# Nanobody variants against Peptidase M15A C-terminal domain-containing protein

The target is Peptidase M15A C-terminal domain-containing protein.

Target sequence: MLNKYFKRKEFACRCGCGTSTVDAELLQVVTDVREHFGVPVVITSGHRCSNHNRRVGGAASSMHMTGKAADIKVSGVLPSTVATYLEEKYPSQYGIGRYNSFTHIDVRDGKARWRG

Starting nanobody, numbered sequentially along the chain: EVQLVESGGGVVQPGGSLRLSCAASGFTFSSYDMYWYRQAAGIERELIASIQTDGRIYYVDSVKGRFTISRDNSENTMYLQMNSLRAEDTGLYYCASGDPDDEDANADENIYWGQGTLVTVSS

This is the structural model for those sequences.
Amino acid sequence: MLNKYFKRKEFACRCGCGTSTVDAELLQVVTDVREHFGVPVVITSGHRCSNHNRRVGGAASSMHMTGKAADIKVSGVLPSTVATYLEEKYPSQYGIGRYNSFTHIDVRDGKARWRG
Amino acid sequence: EVQLVESGGGVVQPGGSLRLSCAASGFTFSSYDMYWYRQAAGIERELIASIQTDGRIYYVDSVKGRFTISRDNSENTMYLQMNSLRAEDTGLYYCASGDPDDEDANADENIYWGQGTLVTVSS
């Protein structure tokens, strides 16, 4: 267990290569989401190895490749509601991406907001 | 066997109140976070409120100030007090529970669902 709520394998690269880097700051942010909504958070994409990142069309500098990003879902909560919570909690920090079926969060230096 | 049994649903006029109950059995109730979800016709289940084992509570914005979630660990029962009911509150209300340590399954597999109790708000 990485903490009370998350195991390292939930962040593992979806290609099956076994890489599962999880940045401690990222882990704290997704834990804040879990504790705010009080229901399970699903990590739909965590770490991406370089091969997998390329296959899924990820950026060459993707924060997923360093374990600093996660795409998440919260059961019964719209992705836009999750993004709004993150933006309100971290108004000057992090990358937050709004997608139809998930919310992207990364712990980059600086701030980024976008819609995918 | 694990069971979650909702009760207290019914038909009520706008502005009225209902109190839903969820009786739990077959597990150590005080060890699990508890949830209320609502499903209106043709819509996916929406999280309405949650109450964690340490007492932290979440409400969706549409019910804040009108609904109150609570739990009584000595009676293995969770409640939802619904006041100032509106037509858009009509739906099937599900009691649900989770395990905060279960990270091997997606959110739907980590949730134990009750059968639901119907709330109809109509004039």

Every structure and binding outcome here is a computer prediction, not a measurement.

## Round 1: phenylalanine in place of Tyr58

The binder's Tyr58, in CDR2, rests against target His36 and Phe37. In predicted binding, the phenylalanine variant falls far short of the starting design, which remains the incumbent. The new ring touches the same residues, but the pose shifts, so the missing hydroxyl may help position the binder.

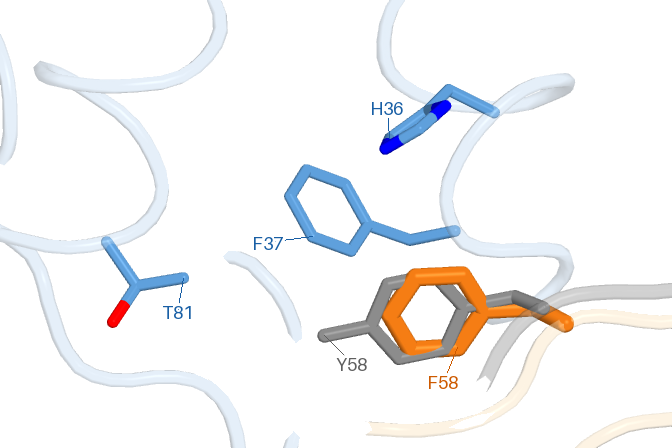
Phenylalanine (orange) in place of Tyr58 (gray), with target His36, Phe37 and Thr81 (blue). Throughout, dashed lines are the polar contacts of just the one model drawn; the text follows the consensus of the predictions, so the two can differ.

## Round 2: asparagine in place of Gln52

Gln52, in CDR2, hydrogen-bonds to the target backbone at Glu35 and lies against target Gly38. The predicted outcome of asparagine is a large loss of binding. No reliable pose emerges; the same amide, on a chain one carbon shorter, probably fits the site poorly.

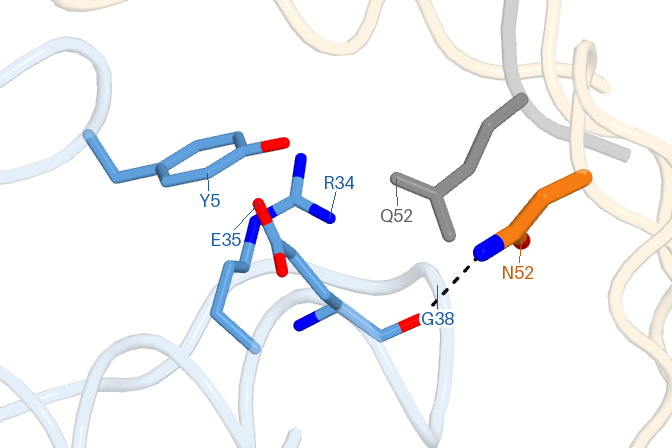
Asparagine in place of Gln52, with target Tyr5, Arg34, Glu35 and Gly38.

## Round 3: proline in place of Glu103

Glu103, in CDR3, leans on target Lys7. With proline there, the target is predicted to be engaged better, and this variant becomes the incumbent. Proline makes no lasting target contact, so any benefit may come from restricting the loop's shape.

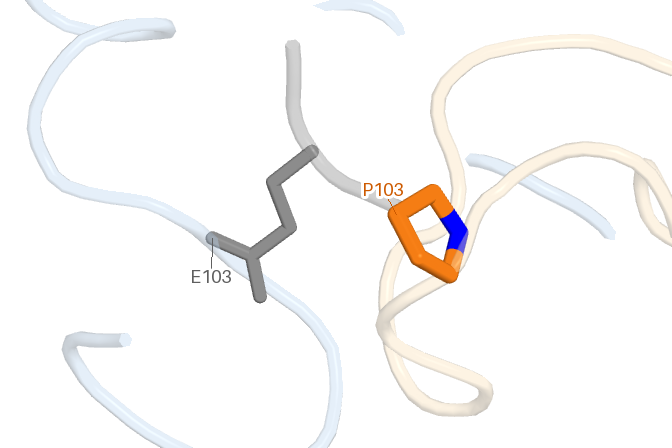
Proline in place of Glu103, with the old binder laid onto the new pose and no target residue near enough to draw.

## Round 4: phenylalanine in place of Tyr58

In the Pro103 incumbent, Tyr58 still meets target His36 and Phe37. The phenylalanine variant is predicted to perform far worse. Both contacts survive, which points again to the hydroxyl, although no hydrogen bond to the target explains its value.

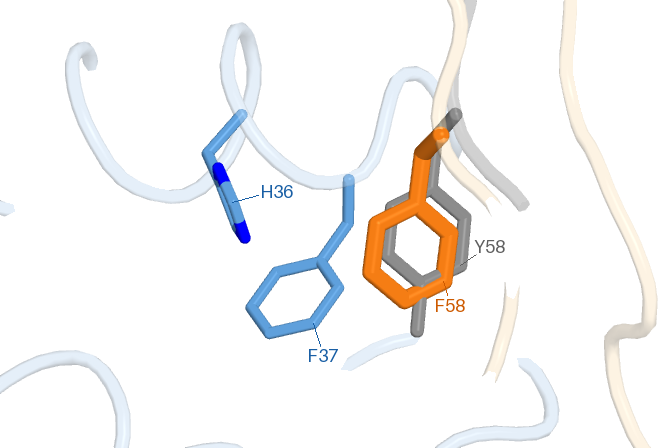
Phenylalanine in place of Tyr58, beside target His36 and Phe37.

## Round 5: leucine in place of Tyr58

This mutation trades the ring facing target His36 and Phe37 for a branched aliphatic group. The variant's modelled binding greatly underperforms the incumbent's. Its placement is uncertain, suggesting that hydrophobicity alone is insufficient here.

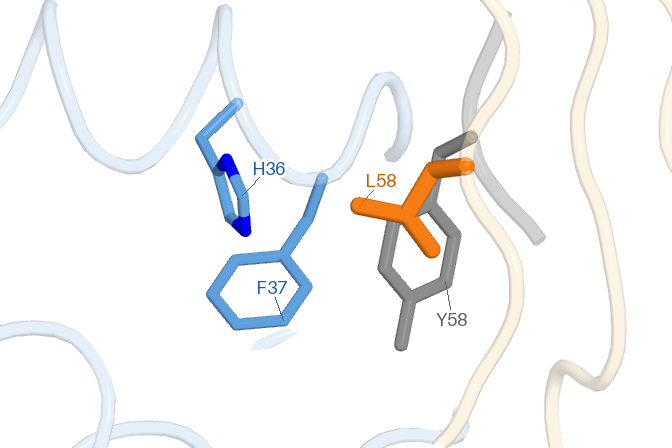
Leucine in place of Tyr58, with target His36 and Phe37.

## Round 6: phenylalanine in place of Tyr58, tryptophan in place of Asp108

The binder's Tyr58 contacts target His36 and Phe37, while Asp108 in CDR3 grazes target Pro40. The computed outcome of the pair is a loss of binding.

Phe58 keeps its partners, and Trp108 settles against target Ser75. Binder Asp101 gains a salt bridge to target Lys4, binder Pro103 reaches target Met1 and Tyr5, and framework Leu47 loses its packing against target Gly76. The loss is smaller than with Phe58 alone, so tryptophan may partly compensate.

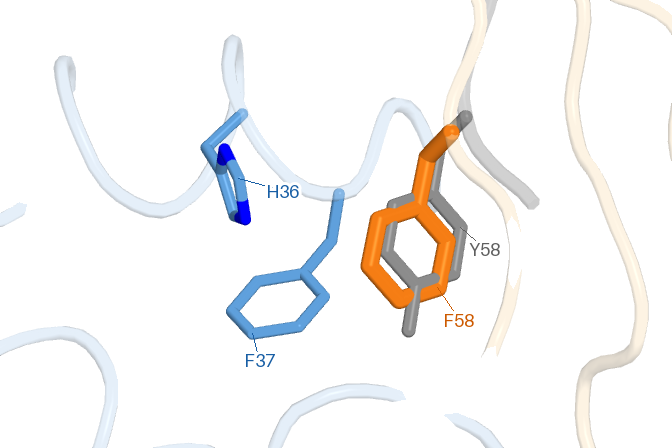
Phenylalanine in place of Tyr58 in the double variant, with target His36 and Phe37.

## Round 7: methionine in place of Tyr58

A flexible side chain replaces the ring lying on target His36 and Phe37. With methionine in place, predicted engagement is far worse than the incumbent's. Both contacts persist, and binder Tyr35 and Asp101 gain contacts with target Gly38 and Lys4, respectively. Binder Leu47 shifts its packing from target Gly76 to Phe37. These additions apparently cannot make up for tyrosine.

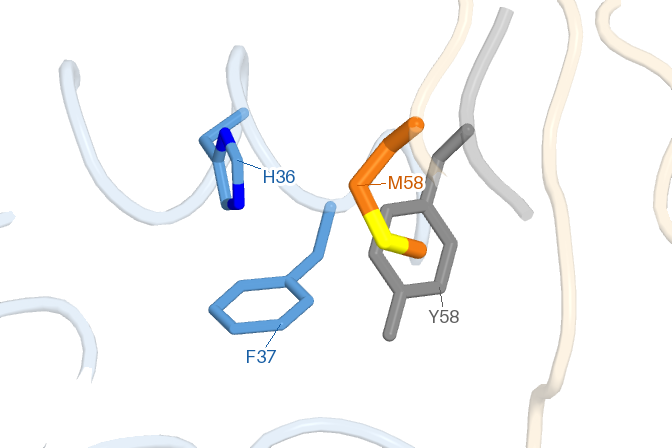
Methionine in place of Tyr58, with target His36 and Phe37.

## Round 8: threonine in place of Gln52

The binder's Gln52 reaches the target's Glu35 backbone and Gly38. Against the target, the threonine variant is expected to perform far worse than the incumbent. It finds no dependable pose, perhaps because a short, branched side chain cannot put its polar group where glutamine does.

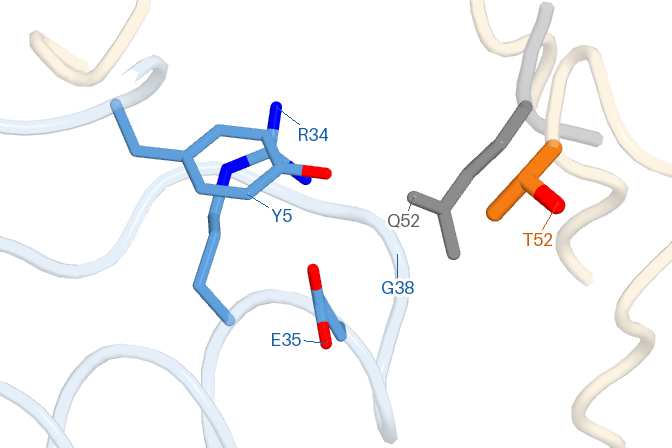
Threonine in place of Gln52, with target Tyr5, Arg34, Glu35 and Gly38.

## Round 9: aspartate in place of Ser50, glycine in place of Asp108

Ser50, in CDR2, hydrogen-bonds to the target's Phe37 backbone and touches its Gly38; binder Asp108 brushes target Pro40. This variant's predicted binding trails the incumbent's by a wide margin, with no settled pose. A charge pressed against the target backbone or a looser CDR3 could be responsible, but the effects cannot be separated.

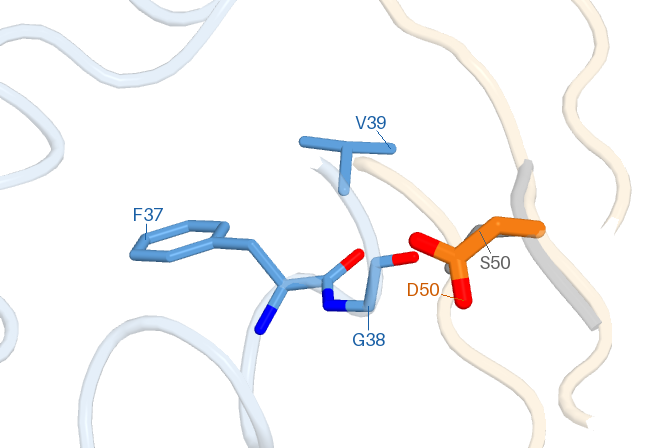
Aspartate in place of Ser50, laid onto the earlier pose, with target Phe37, Gly38 and Val39.

## Round 10: asparagine in place of Arg56, phenylalanine in place of Asp108

Arg56, in CDR2, lies along target Glu35 and forms a salt bridge with it; binder Asp108 only skims target Pro40. The modelled outcome is a large loss of binding. Asn56 hydrogen-bonds to the target's Glu35 backbone, and Phe108 meets target Val42 and Ser75. Losing the charge pair is a plausible cause, though neither mutation is tested alone.

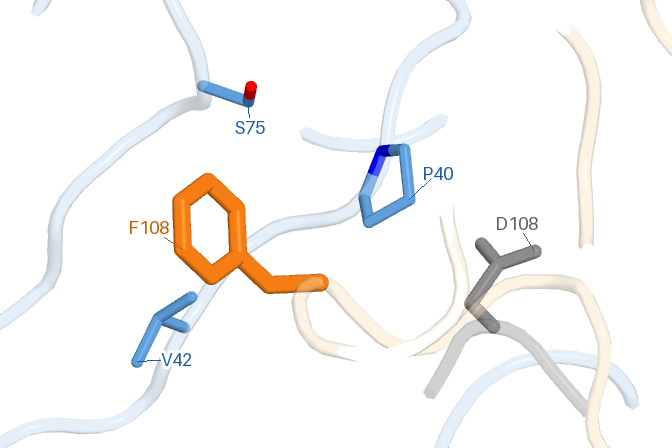
Phenylalanine in place of Asp108, with the old binder laid onto the new pose beside target Pro40, Val42 and Ser75.

## Round 11: leucine in place of Asn106

Asn106, in CDR3, makes only glancing contact with target Tyr5. With leucine in place, the target is predicted to be engaged worse than by the incumbent. Leucine holds no consistent contact, and so small a change in contacts does little to explain the loss.

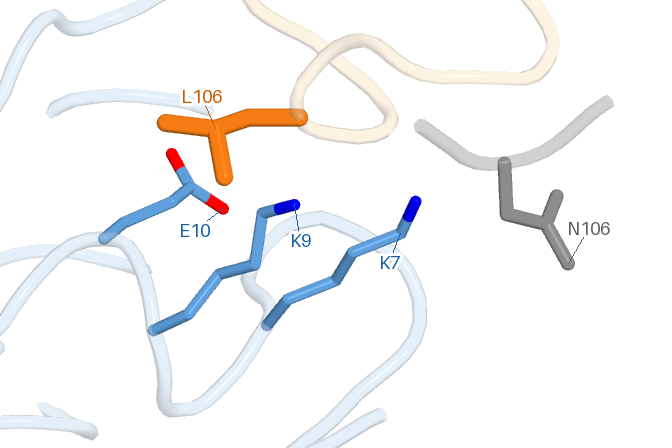
Leucine in place of Asn106, with the old binder laid onto the new pose beside target Lys7, Lys9 and Glu10.

## Round 12: histidine in place of Tyr58

A smaller polar ring replaces the tyrosine adjoining target His36 and Phe37. The histidine variant is computed to perform far worse than the incumbent. It cannot be placed with confidence, suggesting that the site needs tyrosine's particular combination of ring and hydroxyl.

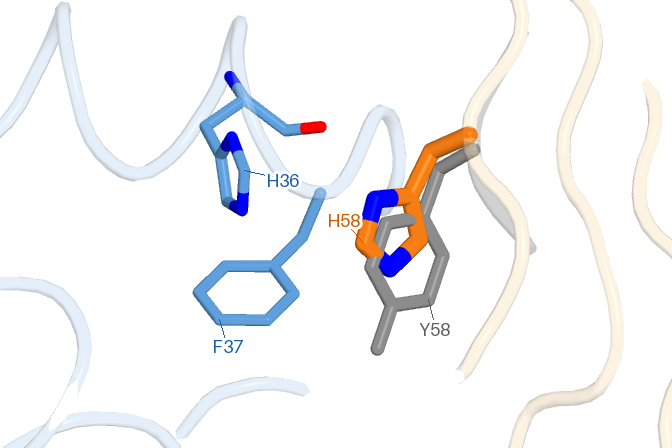
Histidine in place of Tyr58, with target His36 and Phe37.

## Round 13: histidine in place of Gln52

This mutation removes the side chain that bonds to the target's Glu35 backbone and touches its Gly38. The variant's predicted binding falls far below the incumbent's. Histidine keeps no stable contact, and framework Tyr37 stops packing against target Ser75. The rigid ring probably cannot reproduce glutamine's geometry.

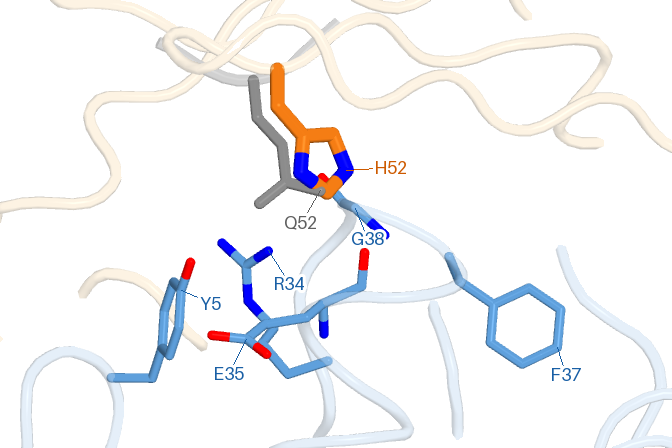
Histidine in place of Gln52, with target Tyr5, Arg34, Glu35, Phe37 and Gly38.

## Round 14: leucine in place of Gly98

Gly98, in CDR3, has no persistent contact with the target. The predicted outcome of leucine is a gain in binding, and Leu98 joins Pro103 in the incumbent.

Leucine packs against target Pro40, probably filling space beside that nonpolar ring. Binder Tyr35 now touches target Gly38, binder Asp101 pairs with target Lys4, and binder Ala105 makes a backbone hydrogen bond to target Arg34. Framework Tyr37 gives up its packing against target Ser75.

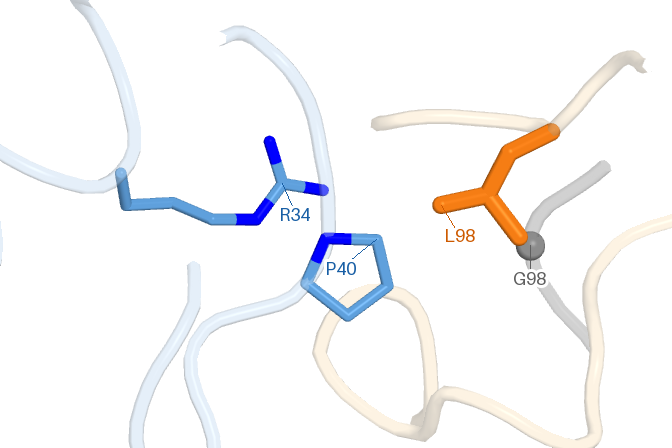
Leucine in place of Gly98, with target Arg34 and Pro40.

## Round 15: glutamate in place of Pro103

The binder's Pro103, now lightly touching target Met1 and Lys7, returns to the starting residue. With glutamate in place, modelled engagement is about as good as the incumbent's, and Pro103 stays. Glutamate makes the same faint contacts, so proline's earlier advantage seems to fade once Leu98 is present.

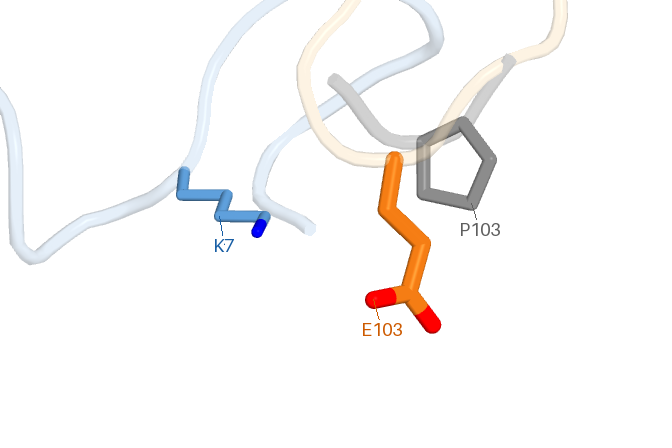
Glutamate in place of Pro103, with target Lys7.

## Round 16: threonine in place of Gln52

In the Leu98 incumbent, Gln52 still holds the target's Glu35 backbone and Gly38. The threonine variant is predicted to perform far worse. Threonine scarcely reaches target Gly38, and binder Arg56 exchanges its salt bridge with target Glu35 for a bond to that residue's backbone. Glutamine may therefore also help position the arginine.

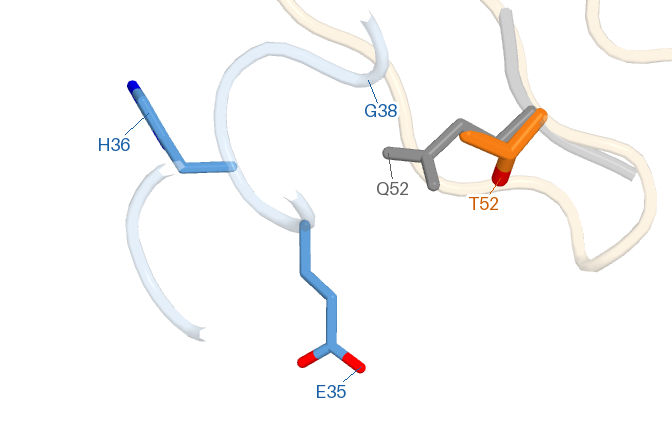
Threonine in place of Gln52, with target Glu35, His36 and Gly38.

## Round 17: serine in place of Ala107, isoleucine in place of Asp108

In CDR3, Ala107 grazes target Pro40, and Asp108 now hydrogen-bonds to target Ser75. The double variant's predicted binding outperforms the incumbent's, and both mutations carry forward.

Ser107 remains at the edge of target Pro40, while Ile108 packs against it, and binder Ala105 gains contact with target Tyr5. More nonpolar cover for the proline may outweigh the lost hydrogen bond, but neither mutation can be credited alone.

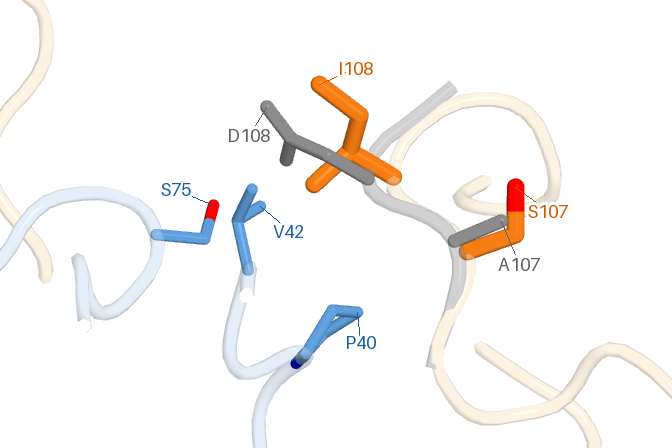
Serine in place of Ala107 and isoleucine in place of Asp108, with target Pro40, Val42 and Ser75.

## Round 18: methionine in place of Ser50, leucine in place of Asn106

Binder Ser50 bonds to the target's Phe37 backbone. Binder Asn106 now nestles among target Tyr5, Phe6, Pro40 and Val41, hydrogen-bonding to the target's Glu10, Arg34 and Val41 backbone. The computed outcome of replacing both is a large loss of binding, with no trustworthy pose. Leucine's side chain cannot form those bonds, and methionine may crowd serine's site; either could be responsible.

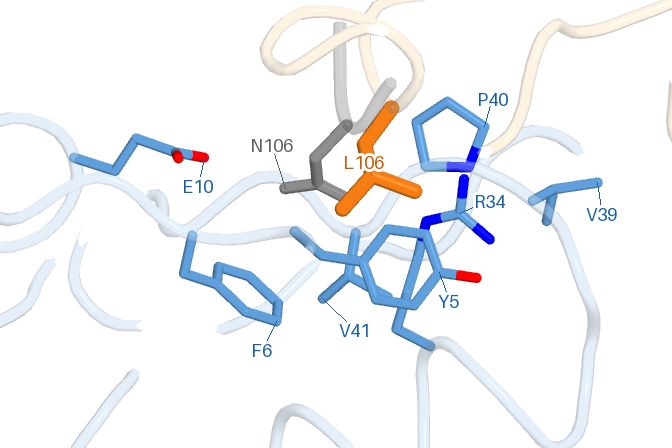
Leucine in place of Asn106, laid onto the earlier pose, with target residues including Tyr5, Glu10, Arg34 and Val41.

## Round 19: tyrosine in place of Gln52

A large aromatic group replaces the glutamine at the target's Glu35 backbone and Gly38. With tyrosine in place, predicted engagement is far worse than the incumbent's. Tyrosine hydrogen-bonds to the target backbone at Glu35, His36 and Gly38 and still lies against Gly38, but binder Arg56 loses its packing along target Glu35. The bulk may disturb the local fit, though the contacts do not fully explain the loss.

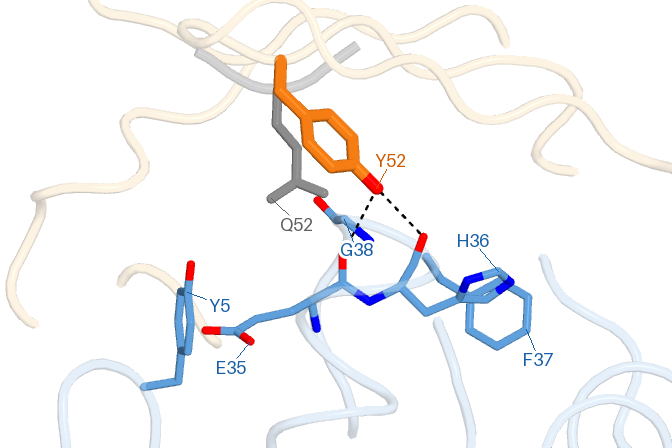
Tyrosine in place of Gln52, with target Tyr5, Glu35, His36, Phe37 and Gly38.

## The final design

The best design is the round 17 variant, predicted to bind far better than the start. It carries leucine in place of Gly98, proline in place of Glu103, serine in place of Ala107 and isoleucine in place of Asp108, and its interface is modelled with confidence.

Final sequence: EVQLVESGGGVVQPGGSLRLSCAASGFTFSSYDMYWYRQAAGIERELIASIQTDGRIYYVDSVKGRFTISRDNSENTMYLQMNSLRAEDTGLYYCASLDPDDPDANSIENIYWGQGTLVTVSS

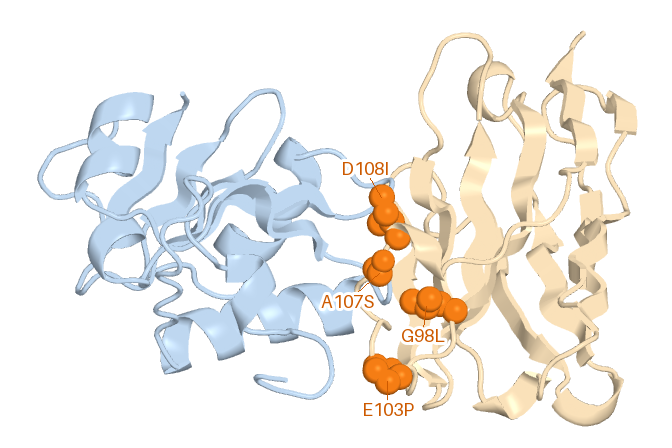
The final complex, with the target pale blue, the binder pale orange and side chains that differ from the start as orange spheres.

## What this target wants from a binder

The predictions favor a closely fitted CDR2 along target Glu35 to Gly38. That means tyrosine at binder position 58 and glutamine at 52, where every replacement tried lowers predicted binding. A small hydrogen-bonding residue at 50 and a salt-bridging arginine at 56 also appear preferred, although that evidence comes from paired mutations.

In CDR3, they favor nonpolar side chains around target Pro40, supplied by Leu98, Ile108 and Ile111, with only Leu98 tested alone. Binder Asn106 suits the polar site at target Glu10 and Arg34, and binder Asp101 and Asp104 pair with target Lys4 and Lys7. Position 103 accepts proline or glutamate alongside Leu98.

Binder Tyr35 holds target Gly38 and Val39, while framework Tyr37 and Leu47 hold target Ser75 to Val77; none of the three is varied, so their tolerance is unknown.

The predictions argue against even conservative changes at binder positions 52 and 58, against leucine at 106 and, more tentatively, against charge or bulk at 50. They favor keeping CDR2 intact and adding nonpolar contact with target Pro40 from CDR3.